Designing a nanobody against FliW

The target was the flagellar assembly factor FliW, from unclassified candidate division Zixibacteria: MPVVKTSRFGEVQYEESDVITFVRAILGFDDLCKYFIISRPESEPFKWLQSIDDPSVCFVIIDPMLVVNDYTVDISPYDIKQLQGSGNKDDYMVYTIVTVPKGKPEQMSINLQGPIIINIKKLKAIQVVVNDTKYDVRYSILANQQTV

The starting nanobody, numbered sequentially along the chain, was: QVQLVESGGGSVQAGGSLRLSCAASGTLGVGWLVGWFRQAPGKEREGVAALLTYGGRTYYADSVKGRFTVSLDNAKNTVYLQMNSLKPEDTALYYCAAVVIPYGPWYDPEEYDYWGQGTQVTVSA

Co-folded model of the target and the binder:
């Protein structure tokens, strides 16, 4: 099994069958296309999008529906084609990148204008730019959290 | 800024029960791990139990499984540790701790950013 030496988790083994290929890169990381997801029970519902191409790069991600109930993203026919997908919404996962300021977890935020769309069957991914002004680029998780 | 205040400690005879409370001054939103730790004199601080605020997943040390229960009251921003069938070995200073998005295991005190001052539990034979 291949291994990546990560800065936070040490050496992590991954399966080639779990590799996610970004066919449209994350903004600012144009040379990085292969990732895998690290899930830890203690950090649910957050996940880690770990780069294989640059082991020092890792994003914290969360399903934005857990923070914003009515969050939606329409994927275009062009996006579907790039993802090698269908019109079936069950074929896709949506994540957003989390920013956690050092020592200030109360200021953590997500970028609702830059969701990541993953075709879970083909393991192809894109980052989409959403131009809807109702969605913030720095949406505060804790300040806007609804109590369960 | 999150502040944690423990309460509910005291003295009890072996076999008795106590409920500890950890009241948070700020909202414990999605992704918080709240842990209970204890430290007996001359010993290292050890993890006792923990709870994720999302989904309610719980963790327990083997020494307390079946006797202790951790729970969350969202309306009060309070995490409880129900301690039943107490033993003299449970005598310790009990601490509440919290962190968002931990990198390591629930029982590692170095994973936690916020700590209460502790509440004493004494169990007599």

All structures and outcomes were computed rather than measured, with each mutation's effect inferred from how favorable the predicted interface looked.

Mutant 1. Y103F underperformed the parent sequence in silico. In the nanobody's CDR3, Y103 had rested against target R8, F9 and W48, with a backbone hydrogen bond to R40. Phenylalanine kept the ring, yet the mutant could not be placed reliably, suggesting that the hydroxyl mattered.

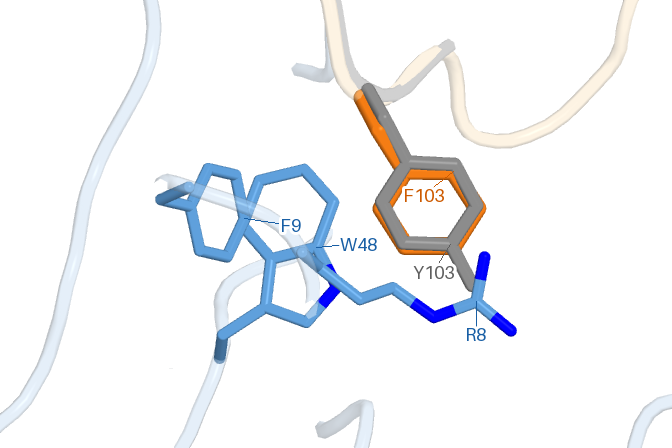
Y103F is shown with the old side chain in gray, the new one in orange, and target R8, F9 and W48 in blue. Dashes in these pictures mark polar contacts in a single prediction; the text follows the consensus of the predictions, so the two can differ.

Mutant 2. Y54I, in CDR2, also underperformed. The tyrosine had touched target P45 and the helix residue L66, whereas the mutant's binding geometry was uncertain. A shorter, branched side chain may have been unable to span the two.

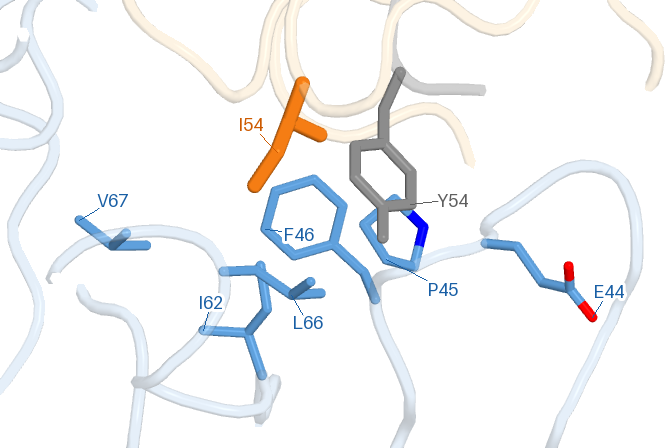
Y54I is shown with target E44, P45, F46, I62, L66 and V67.

Mutant 3. With Y103D, the nanobody underperformed and had no dependable modelled position. Aspartate might have paired with target R8, but it gave up the ring that had lain against F9 and W48. Both replacements of this tyrosine had removed part of its phenol group.

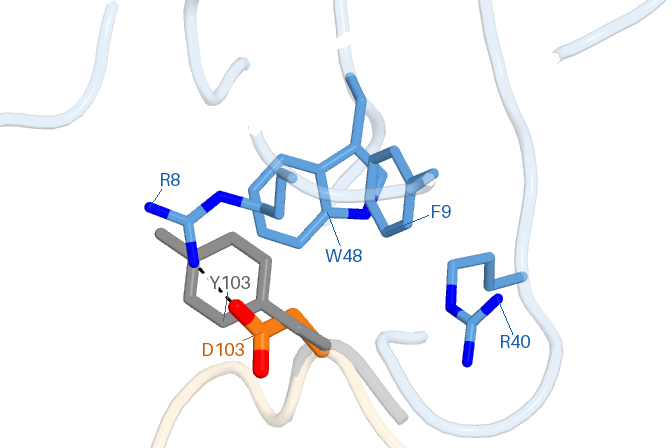
Y103D is shown with target R8, F9, R40 and W48.

Mutant 4. L52F, in CDR2, performed about as well as the parent sequence and was not kept. Leucine had touched target E42, while phenylalanine met S43 and F46 in a shifted pose. Nanobody V30 traded target P45 for I141, and W32 traded L142 for P105. Nanobody R57 gained a hydrogen bond to the target's P41 backbone, and Y103 lost target R8. These changes apparently balanced out.

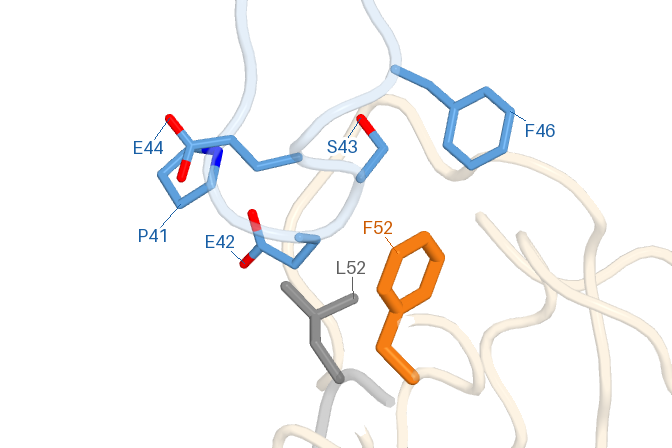
L52F is shown with target P41, E42, S43, E44 and F46.

Mutant 5. G31D underperformed in silico. This CDR1 glycine had only grazed target E44, P45 and F46, and the mutant's placement was unreliable. Aspartate may have crowded that loop or been repelled by E44.

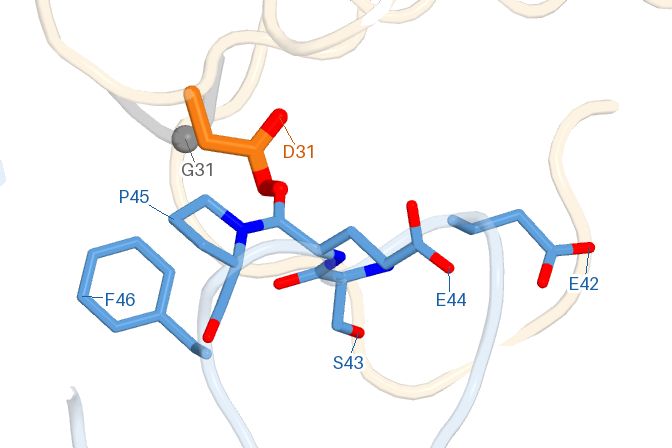
G31D is shown with target E42, S43, E44, P45 and F46.

Mutant 6. G31I likewise underperformed, leaving the arrangement of the complex in doubt. Since both a charged and a nonpolar side chain fared poorly beside target E44, P45 and F46, limited room or a need for glycine's flexibility seemed likelier than charge alone.

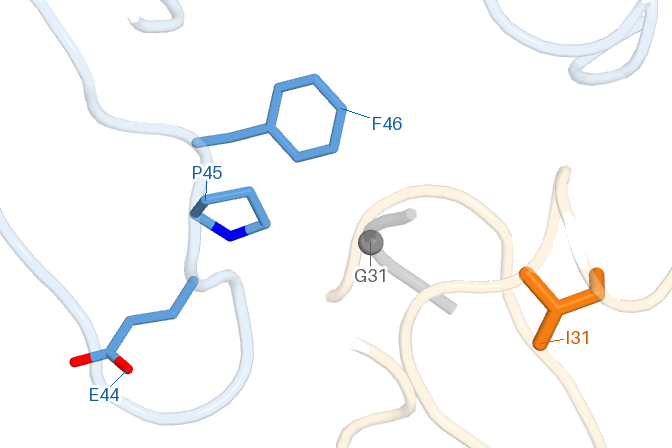
G31I, laid onto the earlier design's pose, is shown with target E44, P45 and F46.

Mutant 7. The parent sequence outperformed Y54T, for which no trustworthy pose emerged. Threonine offered a hydroxyl but, like isoleucine, lacked the ring that had reached target P45 and L66. Together, the two mutants suggested that length or aromatic surface mattered here.

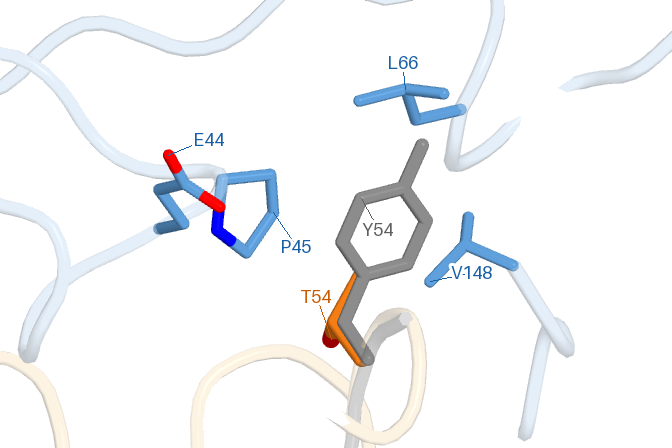
Y54T is shown with target E44, P45, L66 and V148.

Mutant 8. I101E, in CDR3, underperformed. Isoleucine had nestled against target F46 and the strand residues W48 and V60, whereas the mutant could not be positioned with confidence. Burying a carboxylate in this hydrophobic patch would probably have cost its hydration without supplying a partner.

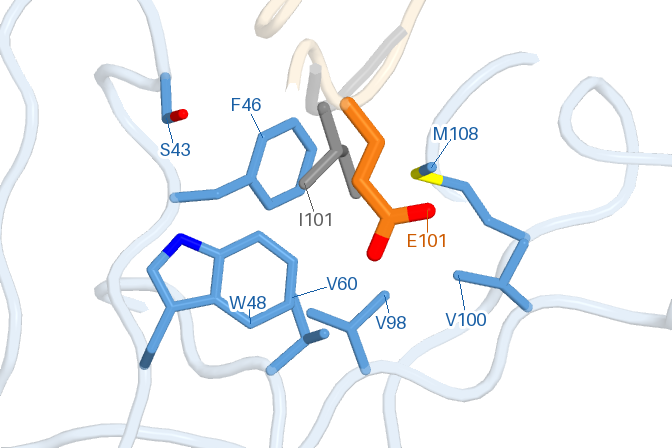
I101E is shown with target S43, F46, W48, V60, V98, V100 and M108.

Mutant 9. G104W underperformed the parent sequence. This CDR3 glycine had made only glancing contact with target R40 and E42. The mutant's pose was uncertain, though the large indole may have been hard to accommodate.

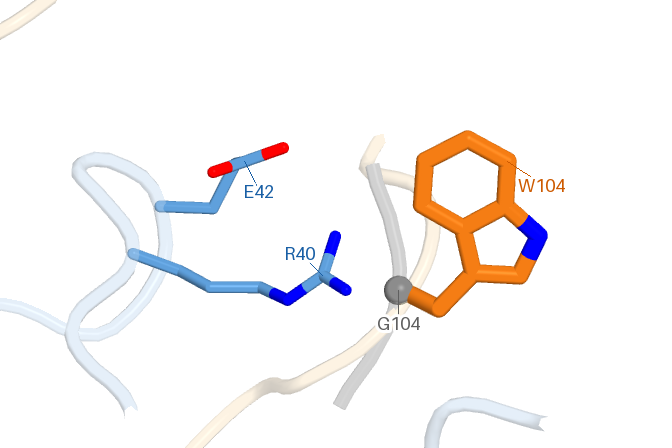
G104W is shown with target R40 and E42.

Mutant 10. G104R came out roughly level in silico and was not carried forward. Its placement was also unreliable, so no new interaction with target R40 or E42 could be claimed. The tie argued against size alone explaining the tryptophan result.

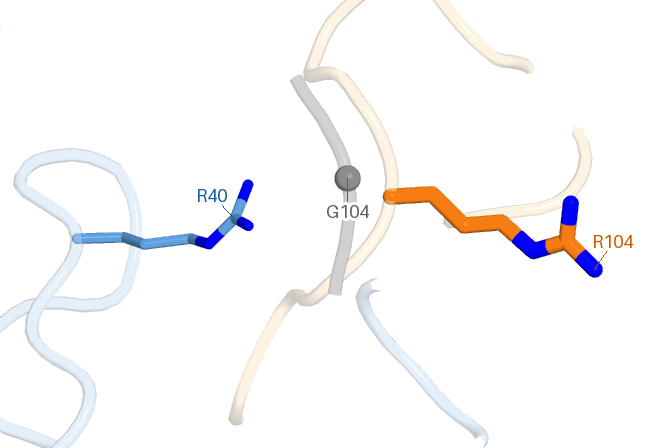
G104R is shown with target R40.

Mutant 11. A third mutation at this site, G104Y, underperformed and again left the pose unresolved. The space beside target R40 and E42 may have tolerated a flexible chain more readily than a rigid ring, although the contacts could not establish this.

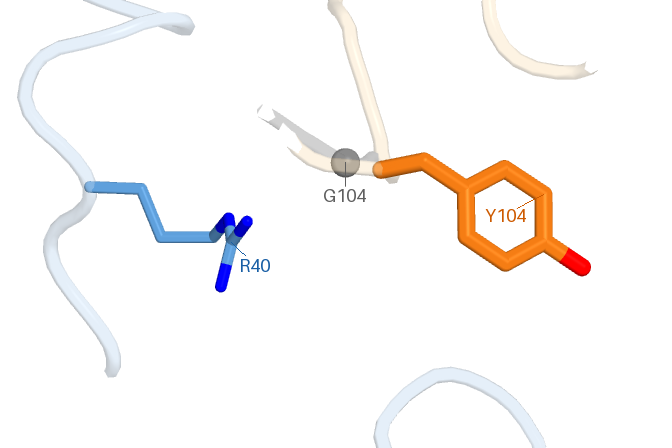
G104Y is shown with target R40.

Mutant 12. P102R underperformed in silico. The CDR3 proline had sat against target E42 and S43. Although arginine could in principle pair with E42, no reliable complex was predicted. Losing proline's rigidity may have loosened the loop between nanobody I101 and Y103.

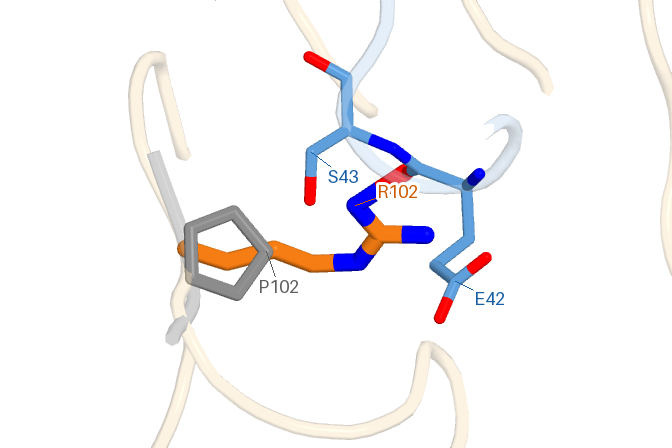
P102R is shown with target E42 and S43.

Mutant 13. Y59F, in CDR2, outperformed the parent sequence by a wide margin and replaced it. Tyrosine had touched target E42 and hydrogen-bonded to the backbone of P41 and E42; phenylalanine simply lay against both residues. Elsewhere, nanobody Q1 gained a backbone hydrogen bond with target E106, and L52 reached E44, while W32 lost target L142 and Y54 lost L66. Removing the hydroxyl may have let the ring settle better, but the contacts did not explain so large a gain.

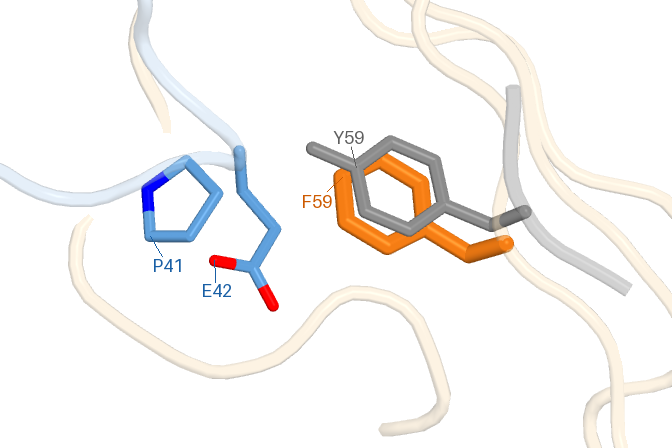
Y59F is shown with target P41 and E42.

Mutant 14. L52R, made on the Y59F background, outperformed it and became the parent sequence. Leucine had only leaned on target E42 and E44. Arginine touched E42 and S43 and hydrogen-bonded to the backbone of E42 and E44. Its hydrogen-bond donors, which leucine and phenylalanine lacked, plausibly suited the loop's carbonyls. Nanobody L28 also gained target L142 and Q145, and V30 gained I62. The nanobody gave up backbone hydrogen bonds from Q1 to target E106 and from V30 to Q145, along with R57's salt bridge to E44.

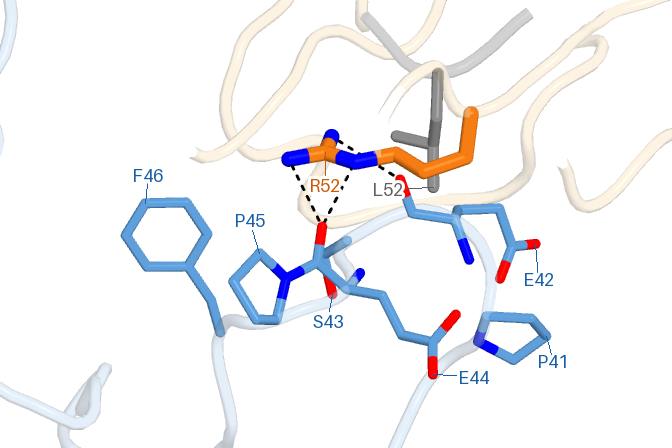
L52R is shown with target P41, E42, S43, E44, P45 and F46.

Mutant 15. G29L, in CDR1, underperformed the new parent sequence by a wide margin. Glycine had brushed target Q145, and leucine found no lasting partner. Nanobody L28 lost target L142, and V30 lost P45 and F46, suggesting that CDR1 needed glycine to hold its shape. Nanobody R57 regained its salt bridge to target E44, V100 met P105, and P102 formed a backbone hydrogen bond with S43, but these gains did not compensate.

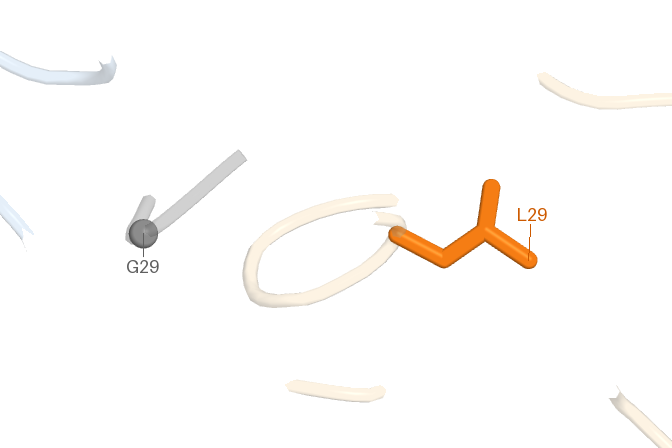
G29L is shown with the old binder laid onto the new pose, and no target residue is close enough to be drawn.

The best design was L52R/Y59F, which far outperformed the starting nanobody in silico and had a confidently predicted interface: QVQLVESGGGSVQAGGSLRLSCAASGTLGVGWLVGWFRQAPGKEREGVAALRTYGGRTFYADSVKGRFTVSLDNAKNTVYLQMNSLKPEDTALYYCAAVVIPYGPWYDPEEYDYWGQGTQVTVSA

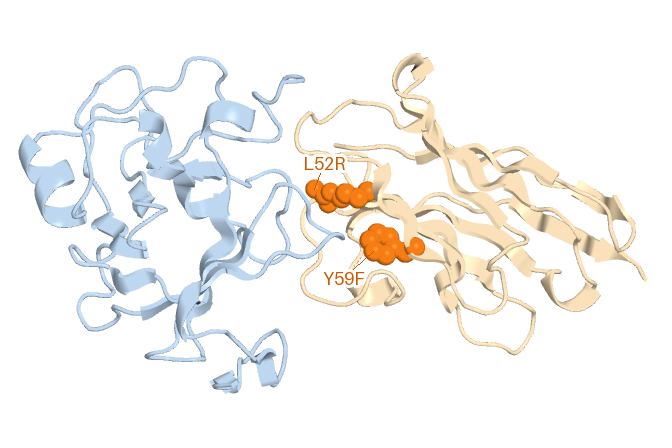
The final complex is shown with the target in pale blue, the nanobody in pale orange, and the side chains that differ from the start as orange spheres.

Overall, the predictions favored a binder that covered FliW's hydrophobic patch and gripped its R40 to F46 loop. In CDR3, this meant nonpolar I101 against target F46, W48, V60 and M108, tyrosine at 103 against R8, W48 and V60, and proline at 102 against E42 and S43. In CDR2, they favored arginine at 52 to bond with the target loop's backbone, phenylalanine at 59 against P41 and E42, and tyrosine at 54 beside E44 and P45. Nanobody L28, V30, W32, V100, D113 and Y114 extended the modelled interface, though none was mutated.

The predictions disfavored acidic residues at nanobody positions 101 and 103, shorter branched side chains at 54, and arginine at 102. They also favored keeping glycine at 29 and 31, and avoiding aromatic rings at 104, whose backbone bonded to target R40 in the final design.